# Side-chain substitutions in a nanobody against an ABC transporter permease

The target was an ABC transporter permease from Bacteroidota, possibly a single domain of it: MLMANVTPYLDETSVETCFKVEASCIFVKNGHLSETGLIENAAQTCATIVGQSFFDDKDKDGNKNKVVGYISAVKKVEVFALPKVGETITTKGELISRYDNEAFSSCTIASETFRNGELIVACTLNFLIHEV

The starting binder was a 119-residue nanobody: EVQLVESGGGLVQPGRSLTLSCAASGFTVSNALMGWYRQAPGKQRELVAAIKGDATVMADSVKGRFTISRDNAKNSIYLQMNSLRPEDTALYYCARYEFLSPGEFIIYWGQGTQVTVSS

Backbone model:
């Protein structure tokens, strides 16, 4: 399920999205977006940075037209509030470190999620990325 | 099978315009997170623009000059490039993000279309 509705800003190492919490979202429970839903919103927000980090001009083989990425570790997560259905959250991600070799890339991304300017979630996520 | 086919690249003079197209198949573009990336020789691929539904974002380097759009009937996205500069010279890729199980995603790429801005 796509949980990043808007990409209002981005540059080489950072990204920002907005997401309106809707009752139809599978991560909503008892009228609130769950901790798992908040981590997924953060992961989807950060995927744009991950996409930039993986490729260089030497990997232009036509048989490598897709890349798979996934969370390999949740190093830190702090949840201060769960947003309610109808609320909009803003999530900012920032690339902290990147490691690449011939087989895969590894990225550490810090993310912060806000509701009306108030910090409600802070995460540090590791991703593994490889070509398929 | 997901496929992304870029077209519309070419050689143009500085200050002129081009429109890039990305025809998608194997999925519906209407609510997909899609974007345009570019890669100049010897440089890292960079995101130029992204679109989901009616929401768009542009990289600072092209803001005010480039516009991303979507046509659901043609299952396509576009990049309108105005006031082109030599530093816009790159291979331009269409991309689609697919979000799977929590914490897992796939990025699909096209083969790219070359844009060369030179006098």
């Amino acid at each position: 399920m796509l949980m990043a509705n808007v990409t209002p800003y981005l540059d080489e190492t950072s990204v920002e999205t907005c997401f309106k919490v809707e009752a139809s979202c599978i991560f909503v429970k008892n009228g609130h977006l769950s901790e798992t839903g908040l981590i997924e919103n953060a992961a989807q927000t950060c995927a744009t940075i991950v996409g930039q980090s993986f490729f260089d001009d030497k990997d232009k083989d036509g048989n490598k037209n897709k890349v798979v990425g996934y969370i390999s570790a949740v190093k830190k997560v702090e949840v201060f509030a769960l947003p309610k259905v109808g609320e909009t959250i803003t999530t900012k991600g920032e690339l902290i470190s990147r490691y690449d070799n011939e087989a895969f890339s590894s990225c550490t991304i810090a993310s912060e999620t806000f509701r009306n300017g108030e910090l409600i979630v802070a995460c540090t996520l590791n991703f593994l990325i490889h070509e398929v | 099978e997901v496929q992304l086919v870029e077209s519309g690249g070419g050689l143009v003079q500085p200050g002129r315009s081009l429109t890039l197209s990305c025809a998608a198949s194997g999925f519906t573009v209407s609510n997909a997170l899609m974007g345009w990336y570019r890669q100049a020789p010897g440089k890292q691929r960079e995101l130029v623009a992204a679109i989901k539904g009616d929401a768009t974002v542009m990289a600072d380097s092209v803001k005010g000059r480039f516009t991303i759009s979507r046509d659901n009937a043609k299952n396509s996205i576009y990049l309108q490039m105005n006031s082109l500069r030599p530093e816009d010279t790159a291979l331009y890729y269409c991309a689609r993000y697919e979000f799977l199980s929590p914490g897992e995603f796939i990025i699909y790429w096209g083969q790219g279309t070359q844009v060369t801005v030179s006098s």

The site spanned the target's N-terminal loop (M1 to E12), a helix (E40 to D56) and a strand (K66 to I71). The nanobody's CDR2 met the loop, its framework leaned on the helix, and its CDR3 touched the helix while pairing with the strand through backbone hydrogen bonds. Numbering is sequential along each chain and follows no antibody scheme.

All structures and binding changes were computed, and none was measured in the lab. Each step was compared with the working design, the best variant up to that point.

## 1. L33F and G103F

In the starting nanobody, L33 in CDR1 touched target L2, and the backbone of G103 in CDR3 hydrogen-bonded to target E40 and I71. Two phenylalanines here were predicted to leave binding about the same, and neither was kept. The variant could not be placed reliably on the target, so this was weak evidence that either ring fitted.

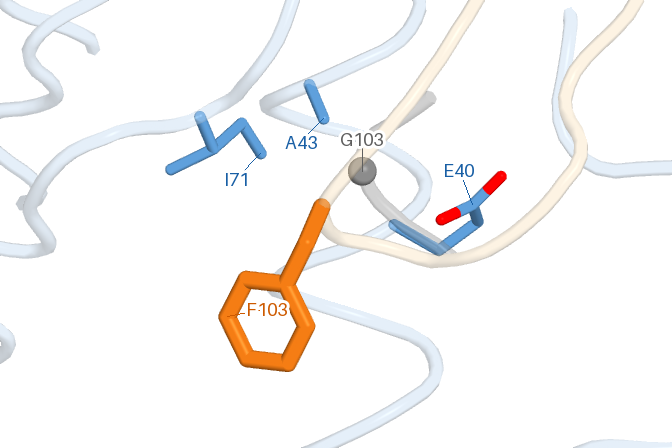
G103F near target E40, A43 and I71, with the old side chain in gray, the new one in orange and target residues in blue. The close-ups each come from a single predicted structure, whose polar contacts are dashed; the text follows the consensus of the predictions, so the two can differ.

## 2. K52N

K52 in CDR2 lay against target L2 and hydrogen-bonded to target N5. Asparagine was predicted to improve binding and entered the working design. It formed a hydrogen bond to the backbone of target A4. A short, neutral amide may suit this uncharged stretch of loop better than a long, flexible lysine.

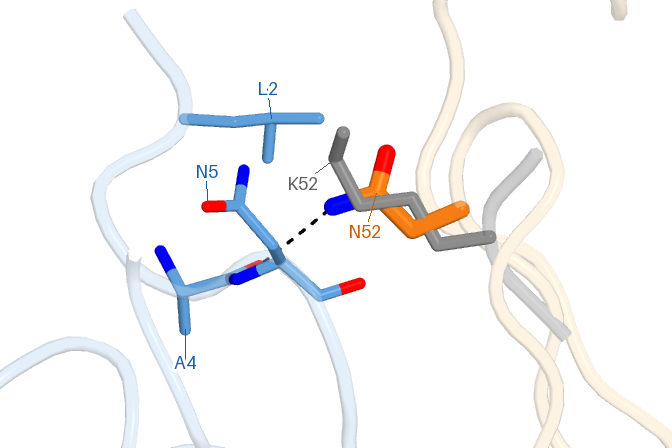
K52N beside target L2, A4 and N5.

## 3. G103F and F105Q

Both substitutions fell in CDR3, where G103 bonded to target E40 and I71, and F105 sat among target A47, V50, G69 and F127. The variant was expected to be a much weaker binder and was dropped. No dependable pose emerged. Putting a polar amide in a hydrophobic pocket was a plausible cost, but its effect could not be separated from that of G103F.

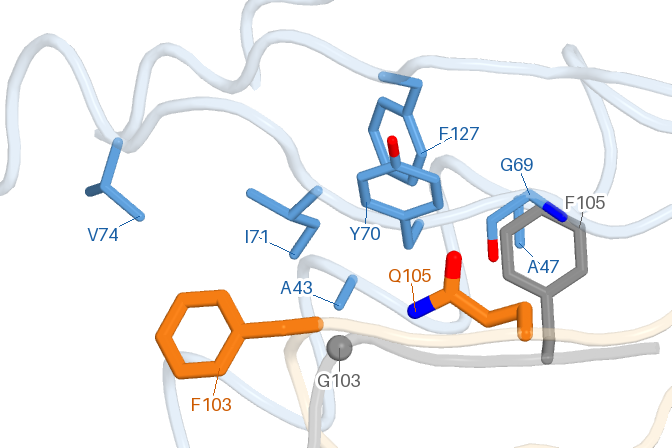
F105Q and G103F with target A47, G69, I71 and F127.

## 4. A59V and Y97F

A59 in CDR2 only grazed target L10, while Y97 in CDR3 rested on target A47 and T48. Together, the substitutions were predicted to improve binding greatly, and both were carried forward.

V59 reached target L10 and D11, and F97 kept the tyrosine's partners. Binder Y37 and N52 also gained hydrogen bonds to the backbone of target T48 and V6, respectively. Valine may have filled a gap, and phenylalanine may have avoided the cost of burying a hydroxyl, but neither was tested alone.

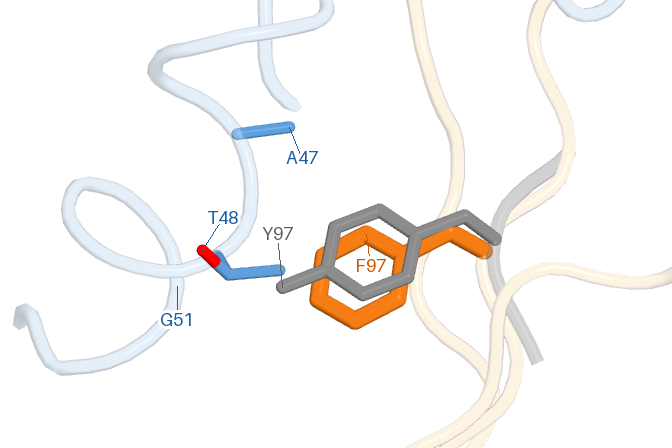
Y97F against target A47, T48 and G51.

## 5. I106W

I106 in CDR3 contacted target K66. Predicted binding was essentially unchanged with tryptophan, so isoleucine stayed. The indole touched target V68 and V132 instead, and binder S101 lost its contacts with target F27 and E40. Gains and losses may have cancelled.

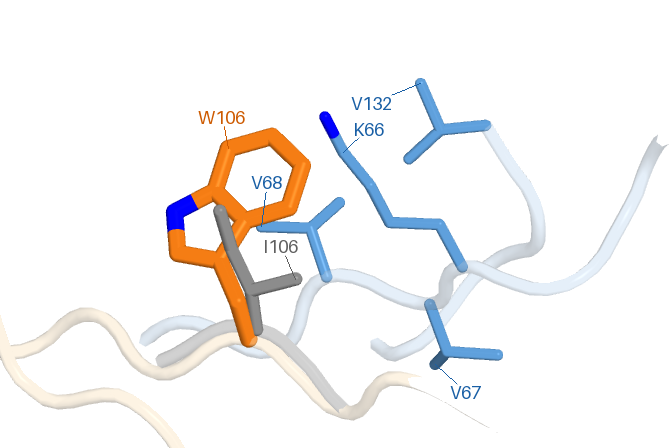
I106W among target K66, V67, V68 and V132.

## 6. A50W and F99L

A50 in CDR2 made marginal contact with target V6, and F99 in CDR3 bridged target L2, Q44 and A47. This pair was predicted to impair binding severely and was discarded. Without a trustworthy pose, the cause remained uncertain. Tryptophan may have crowded the target's loop, or leucine may have been too small to span loop and helix.

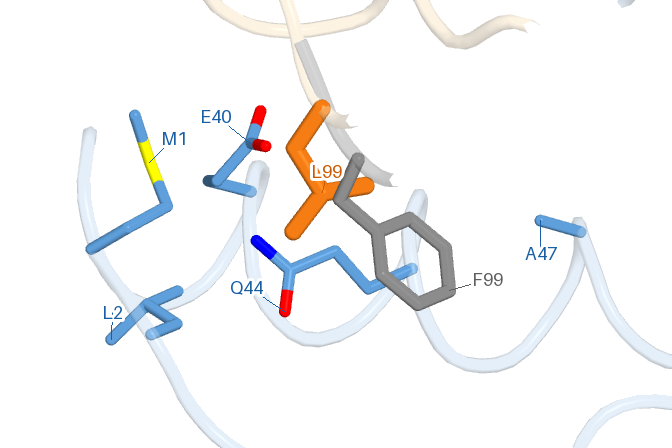
F99L with target M1, L2, Q44 and A47.

## 7. F105Y

Binder F105 occupied the pocket formed by target A47, V50, G69 and F127. Adding a hydroxyl gave what was expected to be a weaker binder, and phenylalanine was retained. Tyrosine kept the same neighbors and the backbone bond to target G69, so the contacts did not explain the result. One possibility is that the hydroxyl gave up water without finding a partner in this nonpolar pocket.

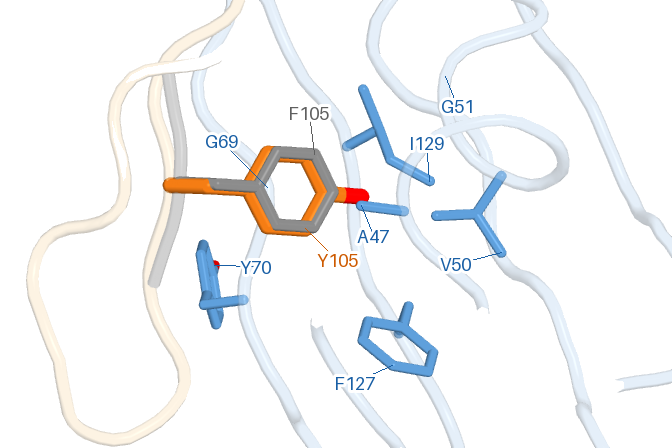
F105Y among target A47, V50, G69 and F127.

## 8. V57S and S101R

V57 in CDR2 lay along target V6 to L10, while S101 in CDR3 touched target F27 and hydrogen-bonded to target E40. The double variant was expected to be a stronger binder and became the working design.

S57 still touched target V6 and L10, and it added a hydrogen bond to the backbone of target T7. R101 scarcely reached target E40, giving little support for a salt bridge. The new hydrogen bond or a looser charge attraction could have helped, but their shares were unresolved.

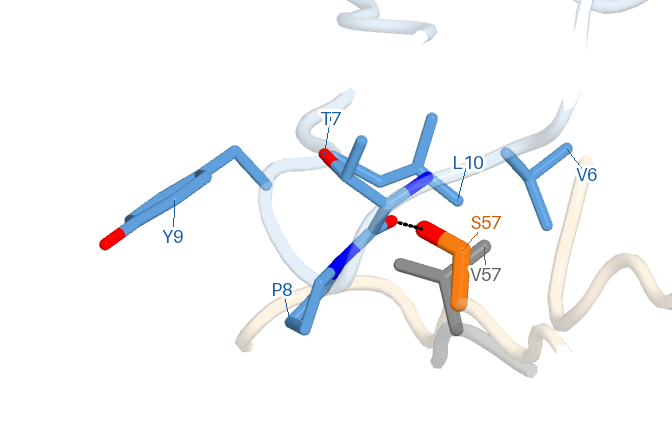
V57S alongside target V6, T7, P8, Y9 and L10.

## 9. T56A

T56 in CDR2 only brushed target V6, T7 and P8. Alanine made no appreciable difference to predicted binding and was not adopted. It had no consistent target contact, suggesting that this position at the rim contributed little.

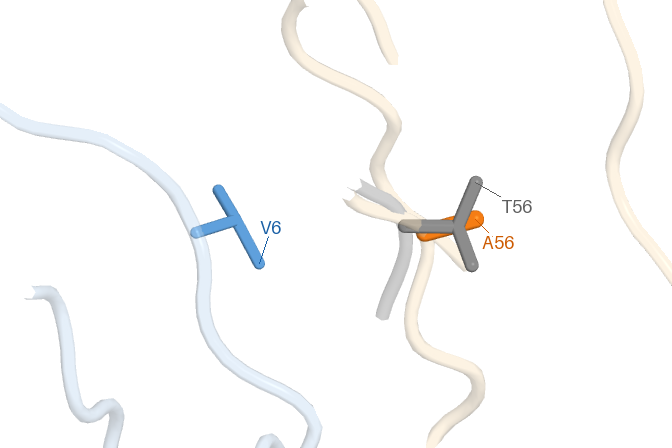
T56A near target V6.

## 10. V59L

Binder V59 sat against target L10 and D11. Leucine, one carbon larger, was predicted to improve binding and was kept. It touched the same residues, while neighboring binder D60 gained a backbone hydrogen bond with target L10 and binder S57 lost its bond to target T7. The longer side chain probably seated this segment more snugly on the loop.

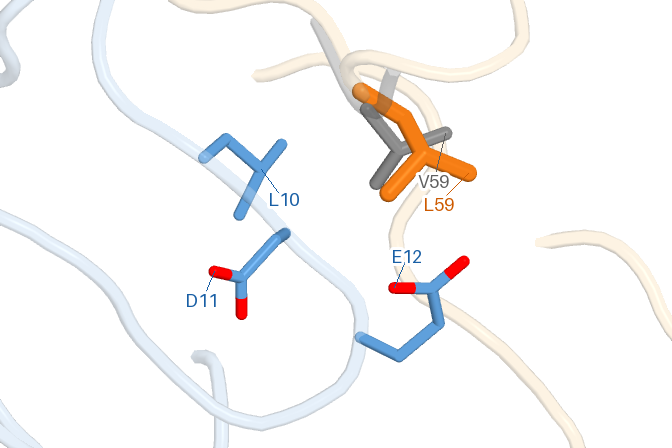
V59L beside target L10, D11 and E12.

## 11. G103I

Binder G103 held target E40 and I71 through its backbone alone. With isoleucine, the nanobody was expected to be a far weaker binder, so glycine remained. I103 kept the bond to target I71 and pressed against that residue, but the bond to target E40 disappeared. A bulky side chain may distort this close backbone approach. That would also fit the uncertain poses of both G103F variants, although the pair in step 1 showed no predicted loss.

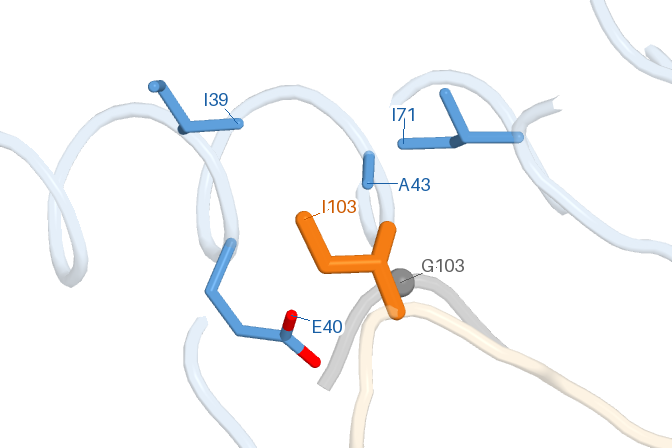
G103I with target I39, E40, A43 and I71.

## 12. L59Y and F99L

Binder L59 contacted target L10 and D11. Binder F99 touched target L2, Q44 and A47 and shared a backbone bond with target M1. Replacing both was predicted to impair binding sharply, and the working design stood.

Y59 bonded to the backbone of target E12 but left target L10, and L99 touched only target M1. Either loss of hydrophobic contact could have been responsible. F99L had now appeared in two large predicted losses, both times with a second substitution.

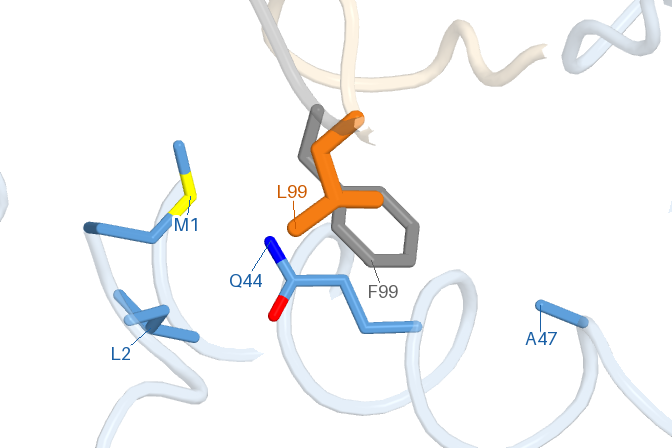
F99L near target M1, L2, Q44 and A47.

## 13. I107F and Y108L

In CDR3, I107 paired its backbone with target V67, and Y108 leaned on target K66. The resulting variant was expected to be a much weaker binder and was set aside.

F107 reached target G51, Q52, F55 and V67, and L108 touched target N65 and K66. However, the nanobody shifted on the target, and binder Y37 lost its hydrogen bond to target T48. The larger ring may have acted as a wedge, though Y108L could also have contributed.

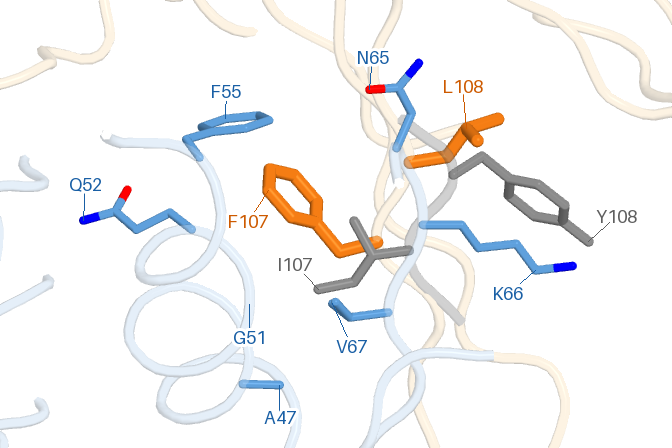
I107F and Y108L with target G51, Q52, F55, N65, K66 and V67.

## 14. I107L

Binder I107, with its backbone bond to target V67, was next changed alone. Leucine was predicted to impair binding and was not retained. It preserved that bond and added contacts with target G51 and V67, so the contacts offered no clear cause. Isoleucine branches next to the backbone and favors strand geometry, which may have mattered more than extra packing.

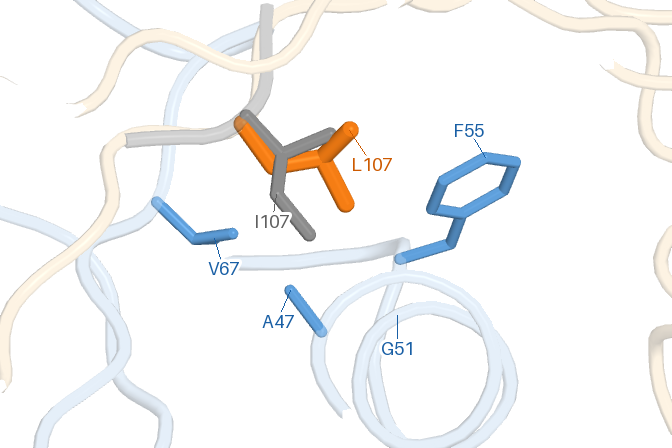
I107L among target A47, G51, F55 and V67.

## 15. F97W

Binder F97 rested on target A47 and T48. The tryptophan variant was expected to be a weaker binder, leaving the working design unchanged. W97 kept both contacts and hydrogen-bonded to the backbone of target A47, but binder L47 lost its hold on target Q52, as did binder S57 on target L10. The bigger ring may have made its local bond at the expense of the surrounding fit.

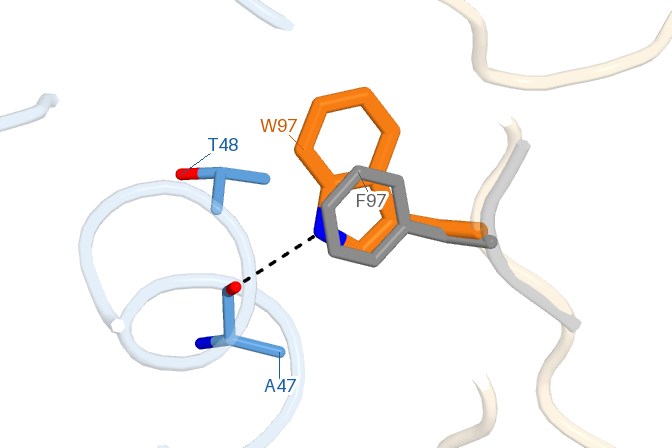
F97W against target A47 and T48.

## The final design

The best design overall came from step 10: EVQLVESGGGLVQPGRSLTLSCAASGFTVSNALMGWYRQAPGKQRELVAAINGDATSMLDSVKGRFTISRDNAKNSIYLQMNSLRPEDTALYYCARFEFLRPGEFIIYWGQGTQVTVSS

It carried K52N, V57S, A59L, Y97F and S101R relative to the start. It was expected to be a far stronger binder, and its interface was modelled with confidence.

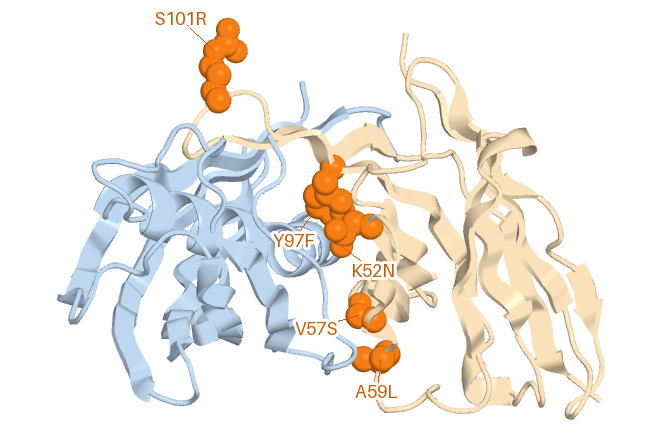
The final complex, with the target in pale blue, the binder in pale orange and side chains that differ from the start as orange spheres.

## What this target wants from a binder

Along the target's strand, the predictions favored backbone pairing through binder G103, F105 and I107, with glycine's small size at 103 and isoleucine's branching at 107. Against the helix, they favored phenylalanine at binder positions 97 and 105, and probably at 99, supported by framework Y37 and L47.

At the target's N-terminal loop, they favored a short, neutral, polar residue at binder position 52 and a medium-sized aliphatic one, leucine, at 59. Binder S57 and R101 were supported only as a pair, while the substitutions tried at 56 and 106 made little difference.

The predictions argued against bulk at binder position 103, a polar group at 105, tryptophan at 97 and leucine at 107. They also disfavored the pairs containing F99L or I107F. Added contacts were a poor guide on their own, especially when they displaced existing hydrogen bonds and packing.